Q: The target is a lipid/polyisoprenoid-binding YceI-like domain-containing protein from Leotiomyceta.

Target sequence: MSGFASLQPALTARLTFKPPVVIGNVNRGGQQFIALINEGGSLKSEPGFSPAVDAEFVFGTDHFWVSPDQSYATIDVKAAMKNADGATISYMYNGIIEINEEFGKILMGSPDAKTVDFGLVFTHTGASPLKGLENARFVGTSRFIMEEGKPQVIEMKISKIVKGQ

Starting nanobody, numbered sequentially: QVQLVESGGGSVQAGGSLRLSCAASGYTDSIWAMAWFRQAPGKGDERVAVISRYFGLTNYADSVKGRFTISQDNAKNTVYLQMNSLKPEDTALYYCASREWTEYGWLYVNWGQGTQVTVSS

Every structure and effect on binding here comes from computation, not experiment.

What does the first trial, F55L with L57Y in the binder's CDR2, do?

A: The pair is predicted to diminish binding. The smaller Leu55 keeps Phe55's contacts with target Val66, Gln70 and Leu107 but loses Gln31 and Phe33. Tyr57 stays against target Met108 but gives up Gly104. Either substitution could be responsible, and the starting sequence remains the working design.

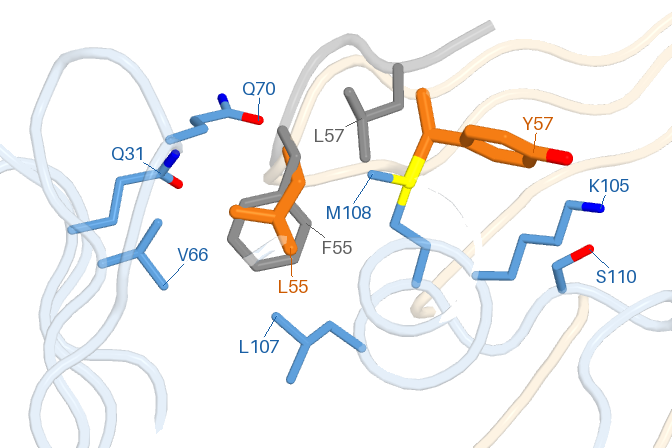
F55L and L57Y near target Gln31, Val66, Leu107 and Met108, with old side chains gray, new ones orange and target residues blue. The close-ups each come from a single predicted structure, whose polar contacts are dashed; some don't hold up in repeat predictions, and the text doesn't count them.

Q: What about Y104D, in CDR3?

A: It ranks about the same and is not kept. Tyr104 makes a backbone-to-backbone hydrogen bond with target Lys150, whereas Asp104 only grazes that loop. The aromatic ring apparently contributes little.

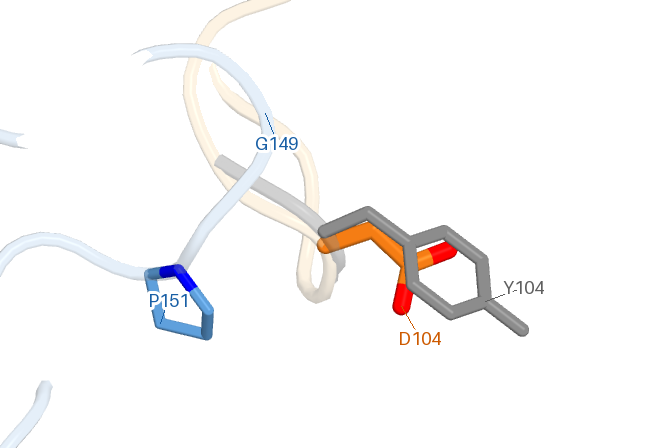
Y104D beside target Gly149 and Pro151.

Q: And Y108I, farther along CDR3?

A: The calculation disfavors it, so it is dropped. Tyr108 only brushes target Pro111, and Ile108 has no lasting contact. The pose also shifts: binder Ala35 and Phe37 meet Pro111, while CDR2 loses contacts with target Phe33 and Gly104. Tyr108 may help set the binder's orientation.

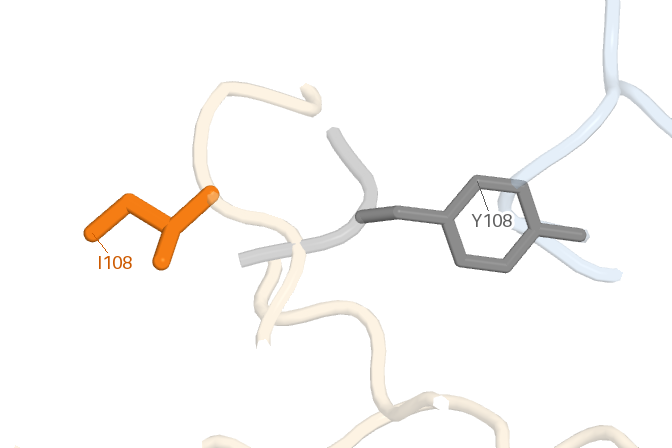
Y108I, with the old binder laid onto the new pose and no target residue close enough to draw.

Q: How do R99M and W101G fare together in CDR3?

A: They rank far worse and are discarded. Arg99 hydrogen-bonds to the backbone of target Gly109, rests against Pro111 and forms a salt bridge with Glu148. Trp101 covers the target loop from Phe17 to Pro20. The variant cannot be placed reliably. Losing either the charge or the broad ring could explain that.

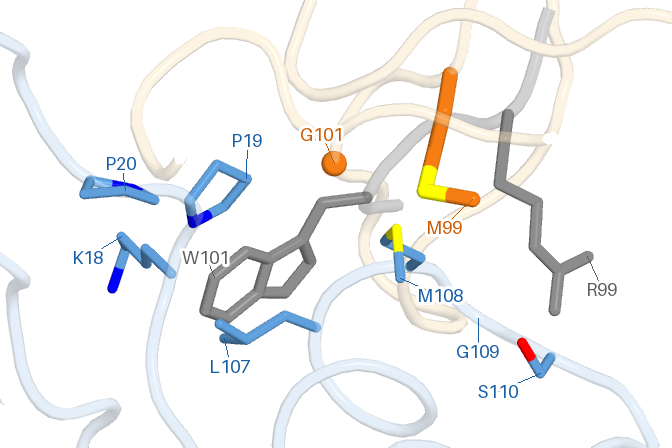
R99M and W101G with target Lys18, Pro19, Pro20 and Gly109.

Q: What happens with Y54L, in CDR2?

A: It is predicted to stabilize the complex and joins the working design. Tyr54 touches target Val22 and Phe33 and has a backbone hydrogen bond with Gln31. Leu54 trades that bond for packing against Gly24 and Gln31, keeping the other contacts. Elsewhere, binder Asn59 reaches target Met108, and Trp101 reaches Phe33. A compact aliphatic side chain seems to fit these strands more closely.

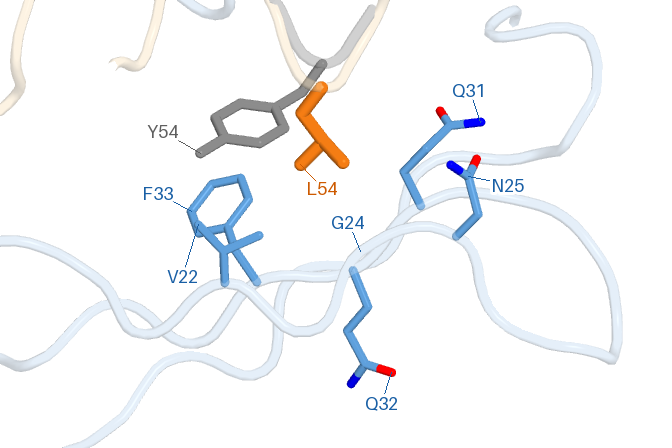
Y54L against target Val22, Gly24, Gln31 and Phe33.

Q: What comes of F55Q with T58I, also in CDR2?

A: The calculation strongly disfavors them, and neither is kept. Phe55 lies among target Gln31, Phe33, Val66 and Leu107, while Thr58 hardly meets Met108. The variant's position is uncertain. Putting polar glutamine into a largely hydrophobic patch is the likelier cause, though this pair cannot establish it.

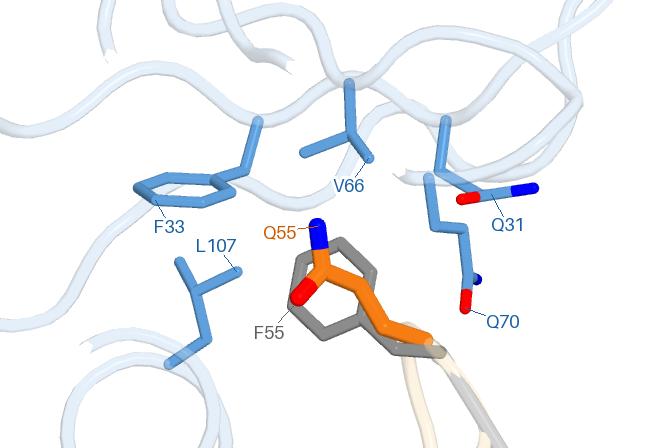
F55Q, laid onto the earlier design's pose, near target Phe33, Val66 and Leu107.

Q: And W32F, in CDR1?

A: It is predicted to destabilize the complex greatly and is set aside. Trp32 nestles against target Pro20, Phe33 and Met108 and hydrogen-bonds to the backbone of Leu107. No dependable arrangement emerges with phenylalanine, which is smaller and lacks the indole NH, so both size and hydrogen bonding may matter.

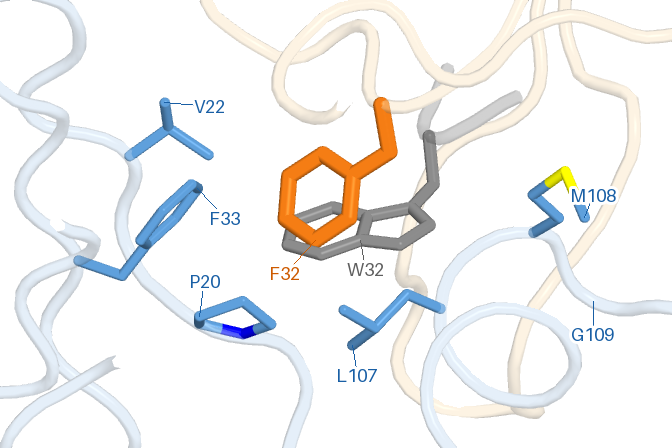
W32F among target Pro20, Phe33, Leu107 and Met108.

Q: What does R99K do in CDR3?

A: It ranks far worse, so arginine stays. Arg99 engages target Gly109, Pro111 and Glu148, whereas the lysine variant yields no trustworthy placement. Positive charge alone appears insufficient, perhaps because lysine lacks arginine's reach and flat guanidinium group.

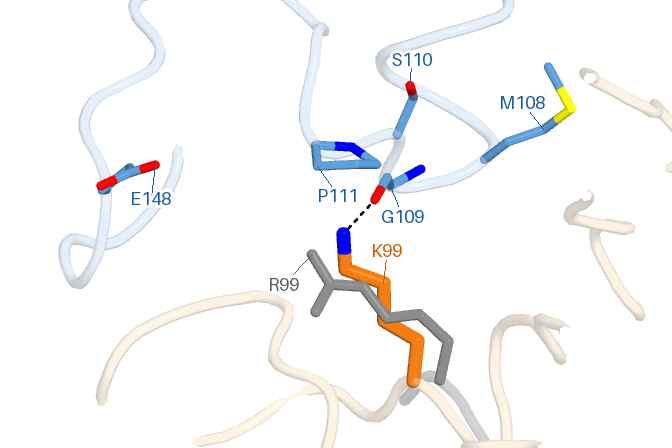
R99K near target Gly109, Pro111 and Glu148.

Q: How about N59S in CDR2 with Y104I in CDR3?

A: The calculation favors the pair, and both enter the working design. Asn59 sits against target Met108, which Ser59 only skims. Tyr104 by now merely grazes target Gly149, Lys150 and Pro151, as does Ile104. These contacts do not explain the gain, and neither substitution can take sole credit.

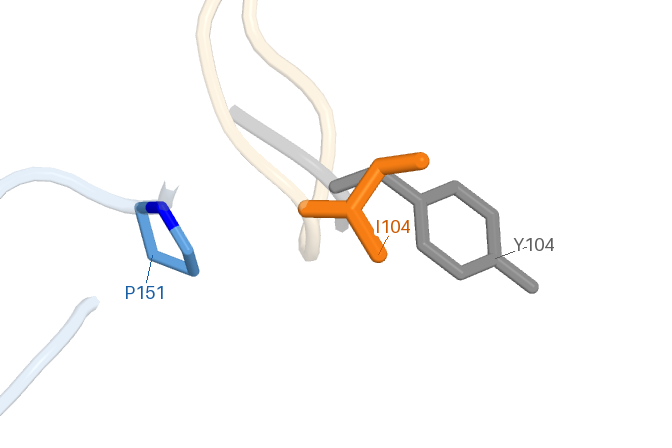
Y104I beside target Pro151.

Q: What is the effect of W106T, in CDR3?

A: It is computed to be highly unfavorable and is dropped. Trp106 spans target Ile106, Gly109, Met146 and Gln152. With threonine, the binder has no reliable placement, plausibly because so short a side chain cannot cover that surface.

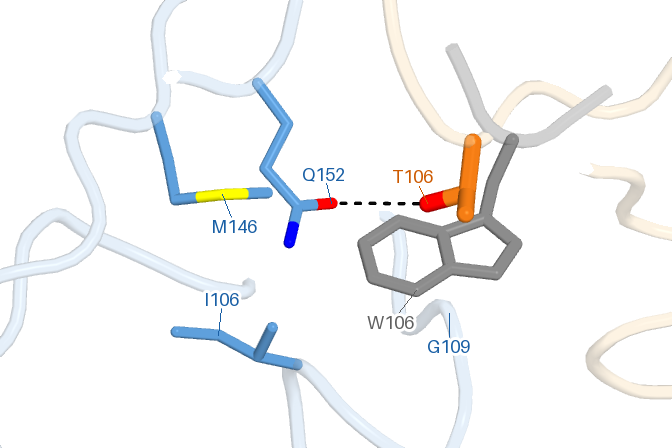
W106T with target Ile106, Gly109, Met146 and Gln152.

Q: And V50A, in CDR2?

A: It is predicted to boost binding and is carried into the working design. Val50 presses against target Met108, while Ala50 scarcely reaches it. Less contact does not itself explain a gain, though removing the branched side chain might ease crowding around the methionine.

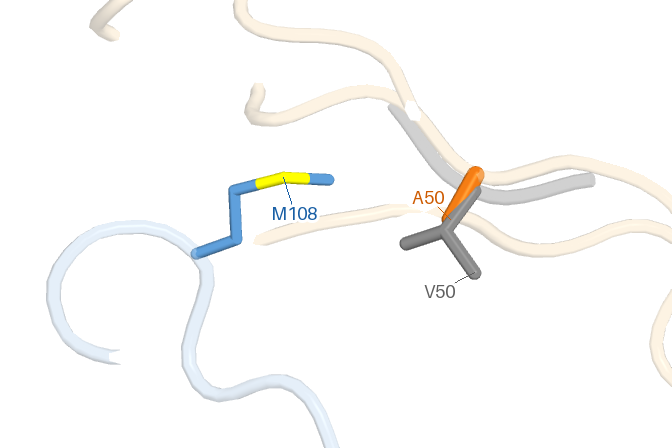
V50A next to target Met108.

Q: How does R99K fare in this updated background?

A: The calculation again strongly disfavors it, and it is not kept. Lys99 preserves the hydrogen bond to target Gly109's backbone but lies against Gly109 instead of Pro111. Arg99 shows no Glu148 salt bridge in this design, so its advantage may come from its shape and its contact with the proline.

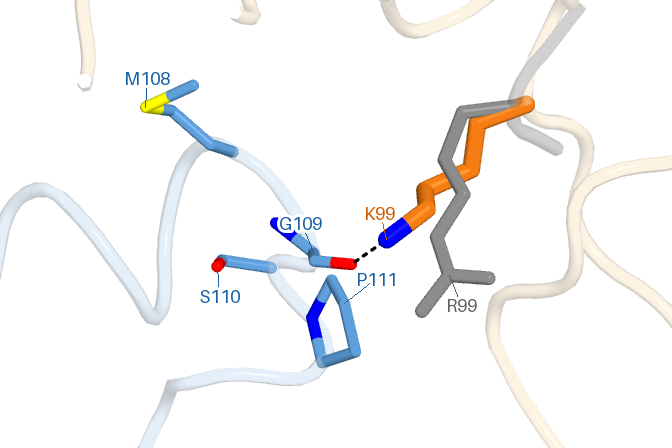
R99K by target Gly109, Ser110 and Pro111.

Q: What about I51V, in CDR2?

A: It makes no appreciable difference to the ranking, and Ile51 stays. Both side chains have only glancing contact with target Met108, so removing a methyl group probably changes little at the interface.

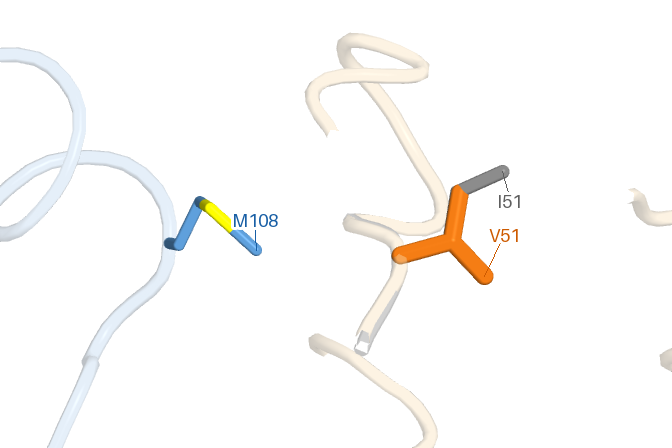
I51V near target Met108.

Q: What does R99E do in CDR3?

A: It is predicted to diminish binding sharply and is discarded. Glu99 loses arginine's hydrogen bond to target Gly109 and only brushes Met108, Gly109 and Pro111. Binder Trp32 also loses target Met108, although Trp106 gains Met146. A carboxylate cannot donate a hydrogen bond to a backbone carbonyl, which probably contributes.

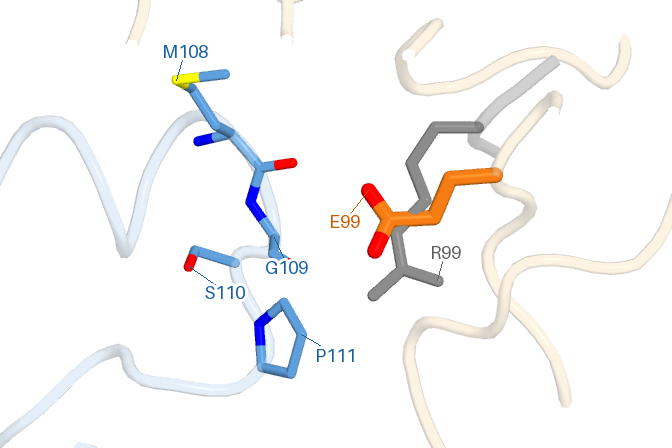
R99E near target Met108, Gly109 and Pro111.

Q: And L57G, in CDR2?

A: It ranks far worse and is not adopted. Leu57 rests on target Leu107 and Met108, whereas Gly57 hardly reaches Met108. Binder Ser59 loses Met108 too, and Leu54 exchanges its packing against target Gly24 and Gln31 for a backbone hydrogen bond with Gln31. Glycine likely both uncovers the target's hydrophobic helix and loosens CDR2.

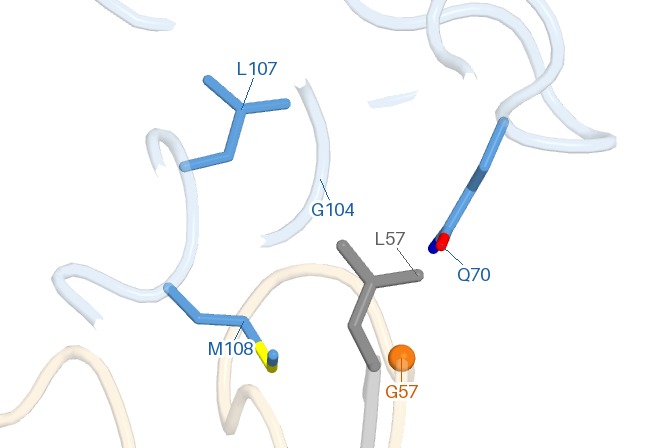
L57G beside target Gly104, Leu107 and Met108.

Q: Which design is best overall?

A: The one carrying V50A, Y54L, N59S and Y104I. It ranks far better than the start, and its interface is predicted with confidence.

Final sequence: QVQLVESGGGSVQAGGSLRLSCAASGYTDSIWAMAWFRQAPGKGDERVAAISRLFGLTSYADSVKGRFTISQDNAKNTVYLQMNSLKPEDTALYYCASREWTEIGWLYVNWGQGTQVTVSS

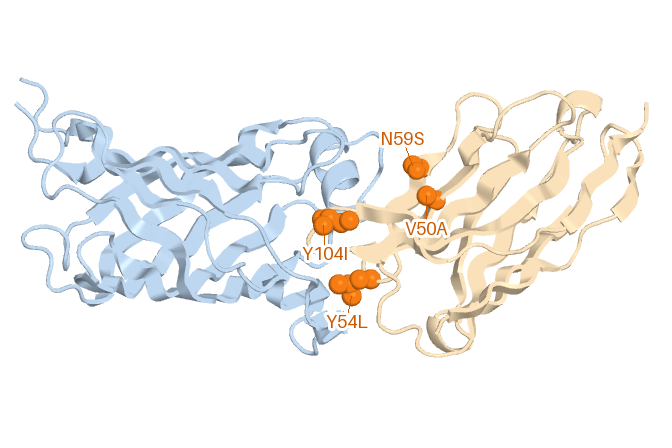
The whole final complex, with the target pale blue, the binder pale orange and side chains that differ from the start as orange spheres.

Q: What does this target want from a binder?

A: The predictions favor hydrophobic cover over target Pro20, Val22, Phe33, Leu107 and Met108, together with hydrogen bonds to the target's backbone. Binder Trp32 supplies both, as does Trp101 along the Phe17 to Pro20 loop, though Trp101 is never changed alone. At target Gly109, they favor the bulk of Trp106 and arginine at binder position 99. Framework Arg47, which goes untested, adds a salt bridge with target Asp112.

In CDR2, the predictions favor leucine at 54 and 57 and a small residue at 50. Phe55 appears worth keeping, while Ser59 and CDR3's Ile104 have support only as a pair. Binder positions 51 and 104 seem tolerant.

They disfavor shrinking Trp32, Trp106 or Leu57, replacing Arg99 even with lysine, and exchanging Tyr108 for isoleucine, despite how little of the target that tyrosine touches.